Student: A lone arginine stands out at this site on a phage head-tail joining protein from Oscillospiraceae, among mostly uncharged strand residues. The binder is a nanobody, and both chains are numbered sequentially rather than by an antibody scheme.

The target is: MSIMSNMQRVSLLRNVPIRSPTTGAVEQHLQSVGSIDMAIYQDDTLRISQTVQGDVTSHIGISAETAAKTDDVIVCADNRQYKVCTMPVGGRYKMVRLKELTGSDG

The starting nanobody is: QVQLQESGGGLVQAGGSLRLSCAASGSISGLYDMTWYRQAPGKQREWVATMYGSGKPDYASSVEGRFTLSRDNAKNTVYLQMNSLKPEDTAVYYCNLLRGTNGYWGQGTQVTVSS

Computed backbone of the complex, before any changes:
């Protein structure tokens, strides 16, 4: 397995609280918080791996960077999207488990 | 709907400079990131630099110190000043705009650096 051949720059989006100018209510909006290099691999084992929030993960992300946090959304250049479901763990290269997000807004 | 137009590419000798522009038009509101990628024939697309919505730039190690990003917010345009160009910088340069989870691509501009 070659991490470098699957390494790509991904954007990190994070929910931040924003007060709606229309209603005055505080709403959560995804905003970019930066980008990191990450190799993303499909992990299609059917074992249920529940996170603290009960997510079923489908992919693994490997990165030397630790900027990702649980609940961040990763956006790839090809518009694929993933929710970060675990904290980064490991040595020089950290692993996170990812849930692929599907939608019609490519 | 967002449309991107790259410009500023061309042929230049090694050691020369070029300035690329990526102008965004259409329904643009809120913060967005503008990212440059490049792709040489037969190679994978490579990240070059990102101008975050905050105004902070970020560069790939292969171009840091030689390339500089700047932004004109009034024109929704990001510039990539490319100095000390090398033949290995030859590629089609693409810009990408990311607003929320919505990404948009330009059509690219060719940069050719002769030795």

How do they meet?

Tutor: All structures and binding effects here are inferred by computation, not observed. That arginine, target Arg9, meets binder Trp47 and Asp58. The binder's CDR1 and CDR2 loops lie along the target from Gln31 to Ser35, CDR3 faces target Leu13, Val75 and Gln81, and framework Tyr37 and Trp105 rest on target Ala77.

Student: The first candidate is D58G in CDR2, where Asp58 forms a salt bridge with target Arg9. What happens?

Tutor: It is predicted to be strongly deleterious, and no reliable binding arrangement emerges. Glycine has no side chain to pair with the arginine, which suggests the charge pair helps anchor the nanobody.

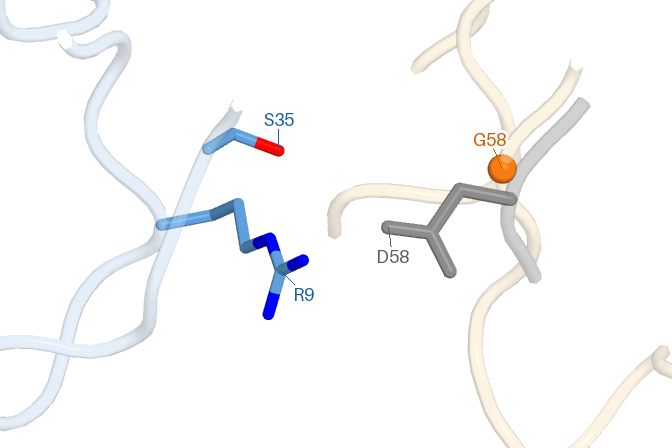
D58G near target Arg9 and Ser35, with the old side chain in gray, the new in orange and target residues in blue. Dashes in these pictures mark polar contacts in a single prediction; only those that persist from model to model count as bonds in the text.

Student: What about G100S with G103F in CDR3? Gly100 grazes target Leu13 and Leu30, and Gly103 grazes target Asn79.

Tutor: The predicted effect is strongly negative. Ser100 remains peripheral, while Phe103 settles against target Val75 and Asn79, and binder Leu98 loses its contact with Val75. The ring may displace a useful contact, though the two substitutions aren't separated.

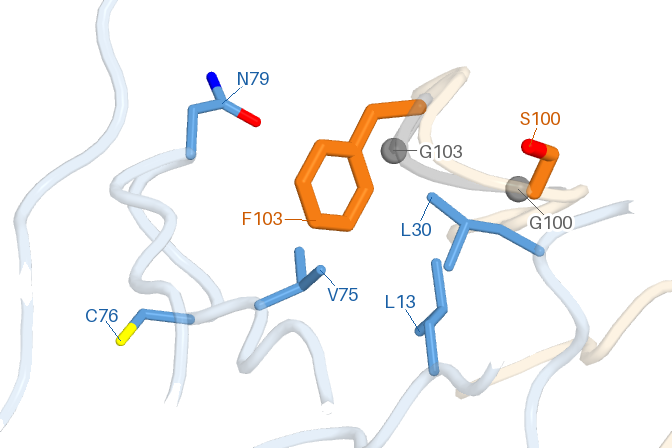
G100S and G103F with target Leu13, Leu30, Val75 and Asn79.

Student: Binder Tyr52 lies against target Gly34 and Ser35, hydrogen-bonding to the serine's backbone and side chain. How does Y52Q fare?

Tutor: It is predicted to be highly deleterious. Gln52 only brushes target Val33 and Gly34, and the hydrogen bonds vanish, although binder Leu31 moves against target Gln31. Glycine leaves a flat patch on a strand, which a ring probably covers better than a flexible amide.

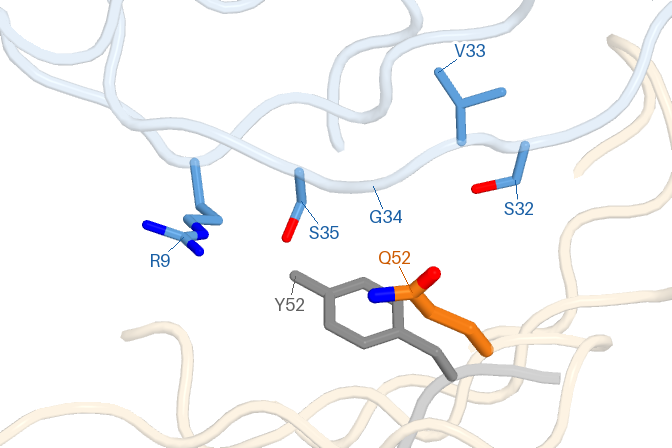
Y52Q beside target Val33, Gly34 and Ser35.

Student: And L98T, G100Y and N102S in CDR3? Leu98 contacts target Val75, Gly100 skims target Leu13 and Leu30, and Asn102 has no stable partner.

Tutor: Together they have a large negative predicted effect, leaving the docking uncertain. A shorter, more polar threonine could lose Val75, or tyrosine could crowd the loop, but neither can be singled out.

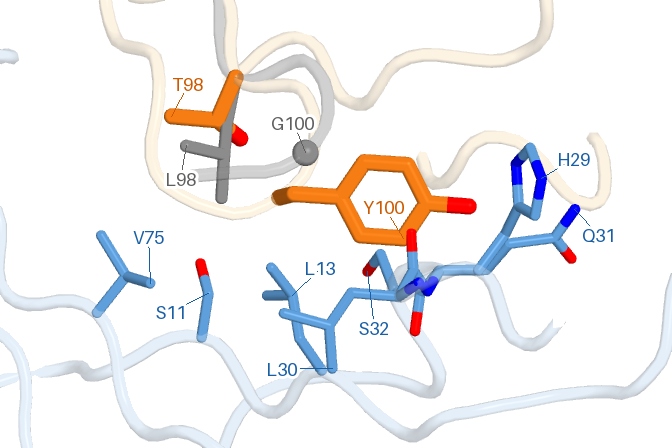
L98T and G100Y overlaid on the earlier pose, near target Leu13, Leu30 and Val75.

Student: In CDR1, Asp33 hydrogen-bonds to target Ser32. Suppose D33H accompanies Y52W, replacing the tyrosine on target Gly34 and Ser35?

Tutor: The pair is predicted to be strongly deleterious, with no dependable model of the complex. Both side chains grow, and they may not fit against such small target residues.

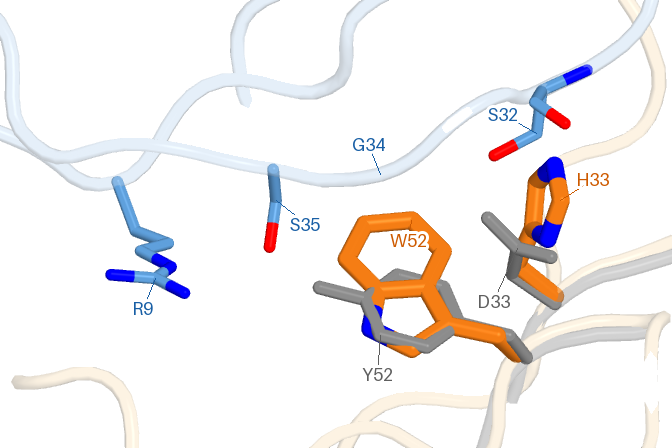
D33H and Y52W overlaid on the earlier pose, with target Ser32, Gly34 and Ser35.

Student: Next is Y52Q with T101S and G103Y. Besides Tyr52's hold on target Gly34 and Ser35, that alters Thr101, against target Leu13 and Gln81, and Gly103, near target Asn79.

Tutor: The predicted effect is sharply negative, and the nanobody has no clear placement. Y52Q is costly alone, so this says little about the other two.

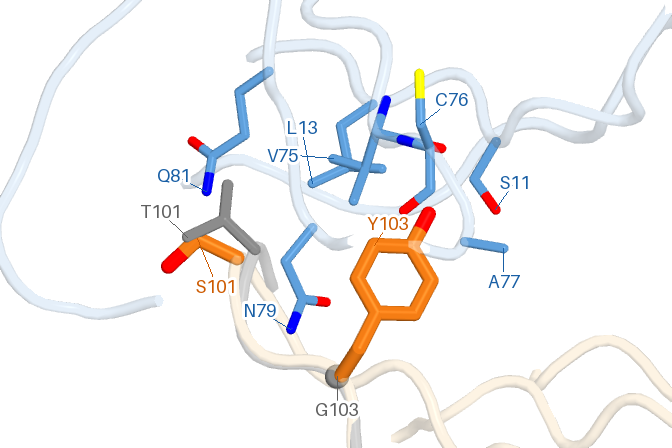
T101S and G103Y overlaid on the earlier pose, near target Leu13, Asn79 and Gln81.

Student: What of L31F with T101L? Binder Leu31 lightly touches target Gln31, and Thr101 sits on target Leu13 and Gln81.

Tutor: This is predicted to be beneficial and becomes the best design so far. Phe31 rests against target Gln31. Binder Leu101 keeps threonine's partners, adds target Leu30, Val73 and Gly106, and hydrogen-bonds through its backbone to Gln81. A longer nonpolar side chain plausibly fills this hydrophobic patch better, though Phe31 may share the credit.

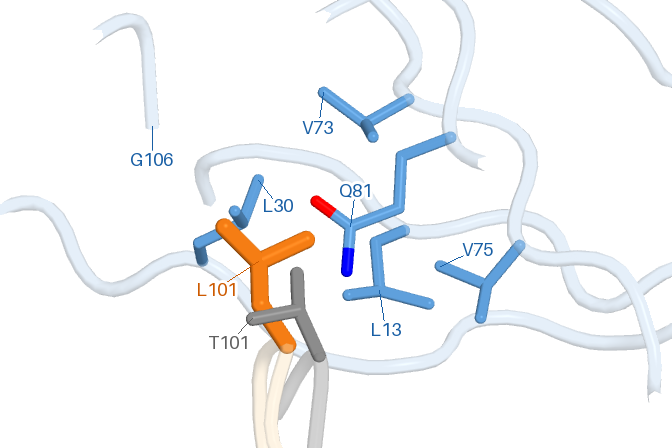
T101L among target Leu13, Leu30, Val73, Gln81 and Gly106.

Student: On that design, what do D33Q and Y52I do? The old residues hydrogen-bond to target Ser32 and Ser35, respectively.

Tutor: They are predicted to be very deleterious, and no convincing complex forms. Glutamine changes the length and charge at 33, while isoleucine offers neither ring nor hydroxyl at 52. Either could loosen the hold on this strand.

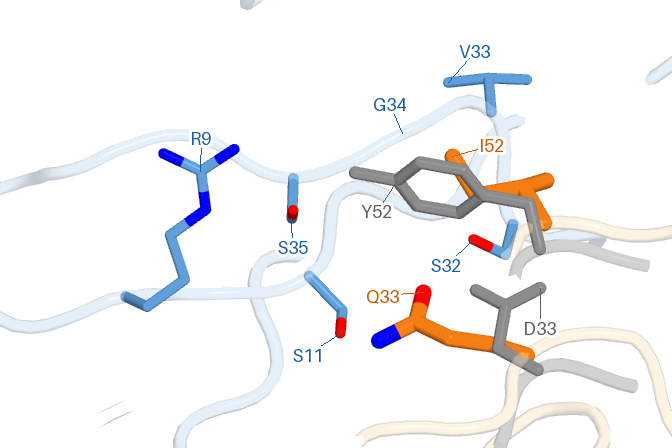
D33Q and Y52I overlaid on the earlier pose, along target Ser32 to Ser35.

Student: How about F31S, D33T and L101Y? Phe31 covers target Gln31, Asp33 bonds to target Ser32, and binder Leu101 occupies the patch around target Leu13 and Val73.

Tutor: The predicted effect is heavily negative, with the binding geometry unresolved. Serine gives up the ring, threonine the charge, and tyrosine may be too rigid for the patch. Their separate costs are unknown.

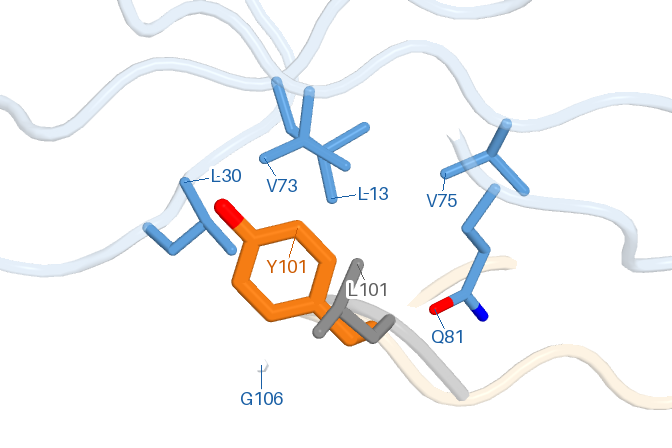
L101Y overlaid on the earlier pose, with target Leu13, Leu30, Val73 and Gln81.

Student: And D33N with Y52G, again at the partners of target Ser32 and Ser35?

Tutor: That candidate is predicted to be strongly deleterious and lacks a trustworthy pose. Asparagine resembles aspartate in shape, whereas glycine removes the whole ring, so I suspect position 52 more, without being able to isolate it.

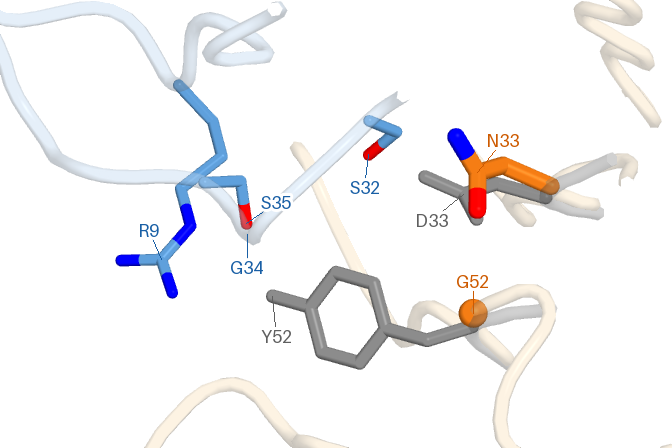
D33N and Y52G overlaid on the earlier pose, near target Ser32, Gly34 and Ser35.

Student: Binder Gly100 still only skims target Leu13 and Leu30. What does G100L alone do?

Tutor: Its predicted effect is negative. Leu100 makes no closer contact with those leucines, and binder Gly103 gains a backbone hydrogen bond to target Asn79. The contacts don't explain the decline, though the added bulk apparently finds nothing to fill.

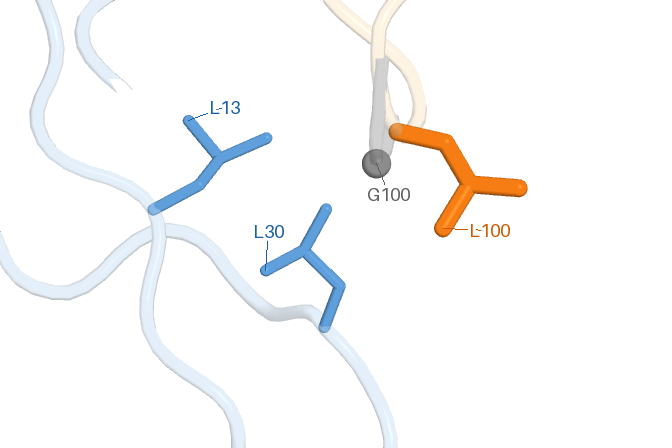
G100L beside target Leu13 and Leu30.

Student: What about L101R? That binder leucine touches target Leu13, Leu30, Val73, Gln81 and Gly106.

Tutor: It is predicted to be beneficial, so Arg101 joins Phe31 in the best design so far. Arginine keeps the first four partners and the backbone bond to Gln81, and trades Gly106 for the target's own Leu101. It adds hydrogen bonds to Gln81 and the backbone of target Thr102. Its hydrocarbon stem probably does leucine's job while its tip reaches polar groups beyond.

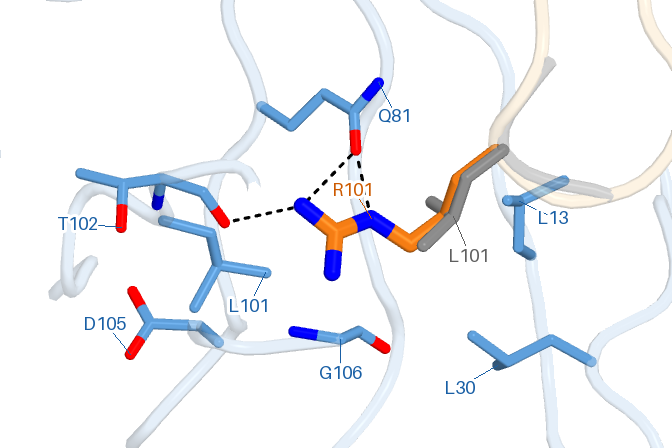
L101R with target Leu13, Leu30, Gln81, Leu101 and Thr102.

Student: Then take Y52F with G100S. Tyr52 bonds to target Ser35 and covers Gly34, while Gly100 remains loosely near target Leu13 and Leu30.

Tutor: The combination is predicted to be neutral and isn't carried forward. Phe52 lies on Gly34 and Ser35 without hydrogen bonds, and Ser100 bonds to the backbone of target Leu30. The ring may matter more than the hydroxyl, or the serine's gain may offset a loss.

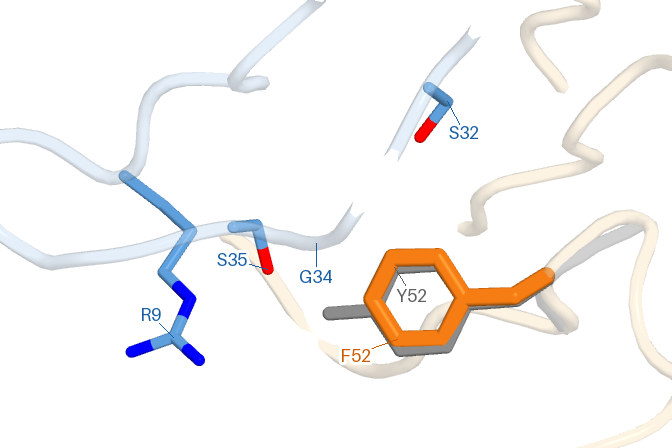
Y52F against target Gly34 and Ser35.

Student: What if Y52F comes with F31I and L98K? The old residues meet target Gly34 and Ser35, Gln31, and Val75, in that order.

Tutor: A large negative effect is predicted. Phe52 still covers its patch and Lys98 reaches Val75, but Ile31 has no lasting target contact. Since Y52F is tolerated alongside G100S, the likelier causes are losing the ring at 31 or placing a charge beside the nonpolar valine.

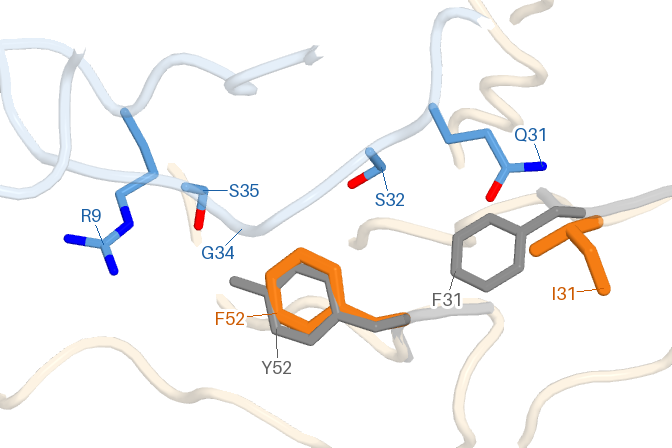
F31I and Y52F with target Gln31, Gly34 and Ser35.

Student: How does L98V fare alone, at that same contact with target Val75?

Tutor: It is predicted to be severely deleterious, with no well-defined complex. Valine is hydrophobic too, but it is shorter and branches nearer the backbone, so leucine's reach and shape seem to matter.

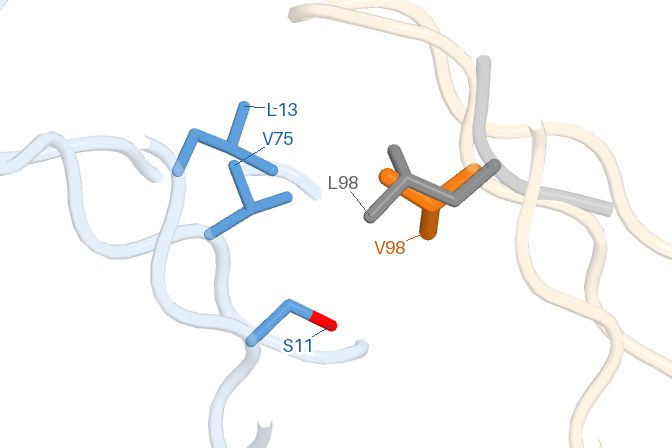
L98V overlaid on the earlier pose, near target Ser11, Leu13 and Val75.

Student: Consider F31T, Y52W and G103K. Phe31 rests on target Gln31, Tyr52 on target Gly34 and Ser35, and Gly103 brushes target Asn79.

Tutor: The predicted effect is strongly negative, and the nanobody's position is left in doubt. Both candidates containing Trp52 fare badly, hinting that it is oversized, but each carries other substitutions.

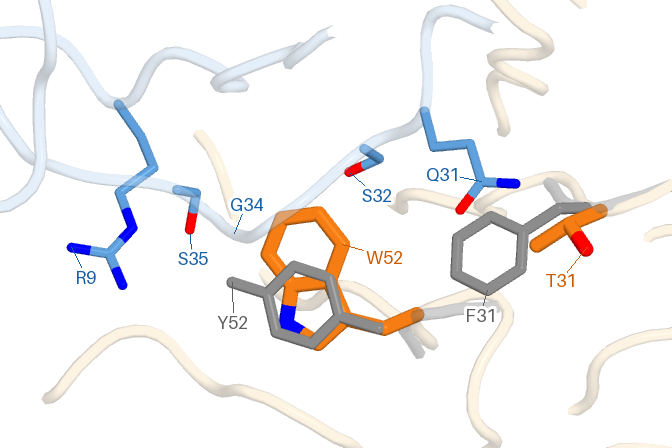
F31T and Y52W overlaid on the earlier pose, with target Gln31, Gly34 and Ser35.

Student: And F31H, G100S and G103Q? Phe31 contacts target Gln31, while the glycines only graze target Leu13, Leu30 and Asn79.

Tutor: These are predicted to be beneficial, and all three enter the best design so far. His31 keeps a ring on Gln31, Ser100 hydrogen-bonds to the backbone of target Leu30, and Gln103 bonds to target Asn79 and the backbone of target Cys76. Turning glancing contacts into hydrogen bonds probably helps, though the credit can't be divided.

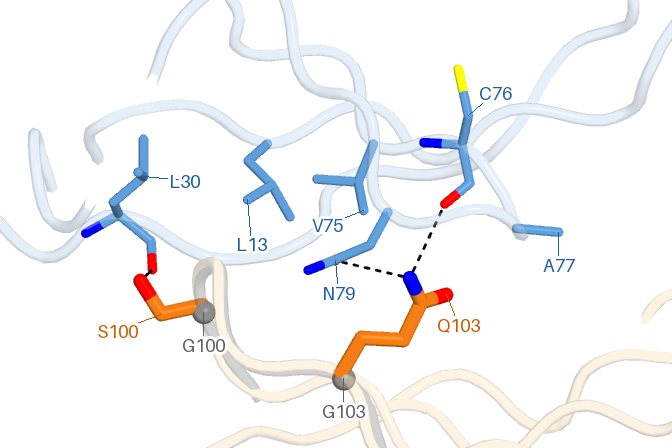
G100S and G103Q with target Leu30, Cys76 and Asn79.

Student: What does S100W do, replacing the serine that bonds to target Leu30?

Tutor: It is predicted to be deleterious. Trp100 leans on target His29 and the hydrogen bond is lost. Binder Gln103 moves onto target Val75, while binder Leu98 loses it. As with leucine, bulk at 100 seems unhelpful, here perhaps by shifting the loop.

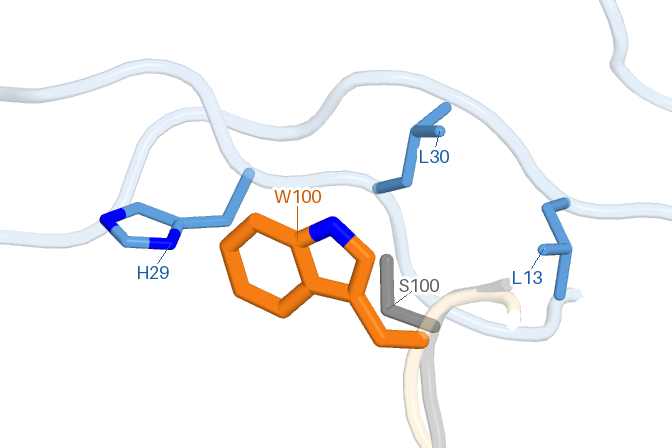
S100W near target Leu13, His29 and Leu30.

Student: Which design is best overall?

Tutor: The one carrying L31H, G100S, T101R and G103Q relative to the start. Its predicted binding is far better, and its interface is modelled with confidence.

Its sequence is: QVQLQESGGGLVQAGGSLRLSCAASGSISGHYDMTWYRQAPGKQREWVATMYGSGKPDYASSVEGRFTLSRDNAKNTVYLQMNSLKPEDTAVYYCNLLRSRNQYWGQGTQVTVSS

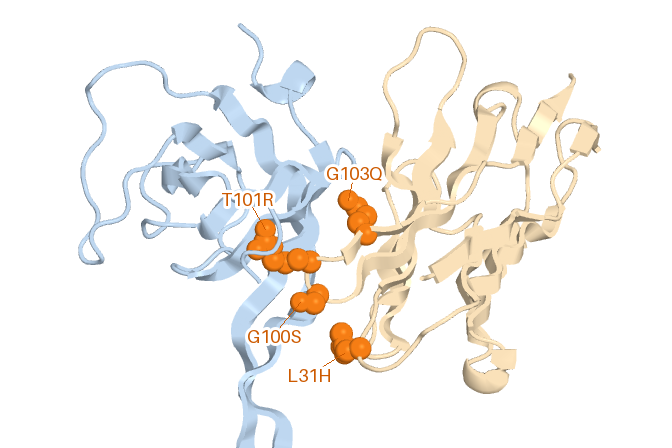
The final complex, with the target pale blue, the binder pale orange and side chains that differ from the start as orange spheres.

Student: So what does this target want from a binder?

Tutor: The predictions favor Asp58 paired with target Arg9, a tyrosine-sized ring at 52 over target Gly34 and Ser35, and Leu98 against target Val75. Single substitutions at each carry a large predicted cost. At 101 they favor arginine, whose long stem and polar tip suit the patch around target Leu30, Val73 and Gln81.

With less certainty, because these positions change in groups, they favor a ring at 31 on target Gln31, Asp33 at target Ser32, and hydrogen-bonding Ser100 and Gln103. The framework contacts with target Arg9 and Ala77 persist but are untested.

The predictions argue against removing the charge at 58, losing the ring at 52, shortening 98, and adding bulk at 100. An aromatic residue at 103 is also suspect, since it may pull Leu98 away from target Val75.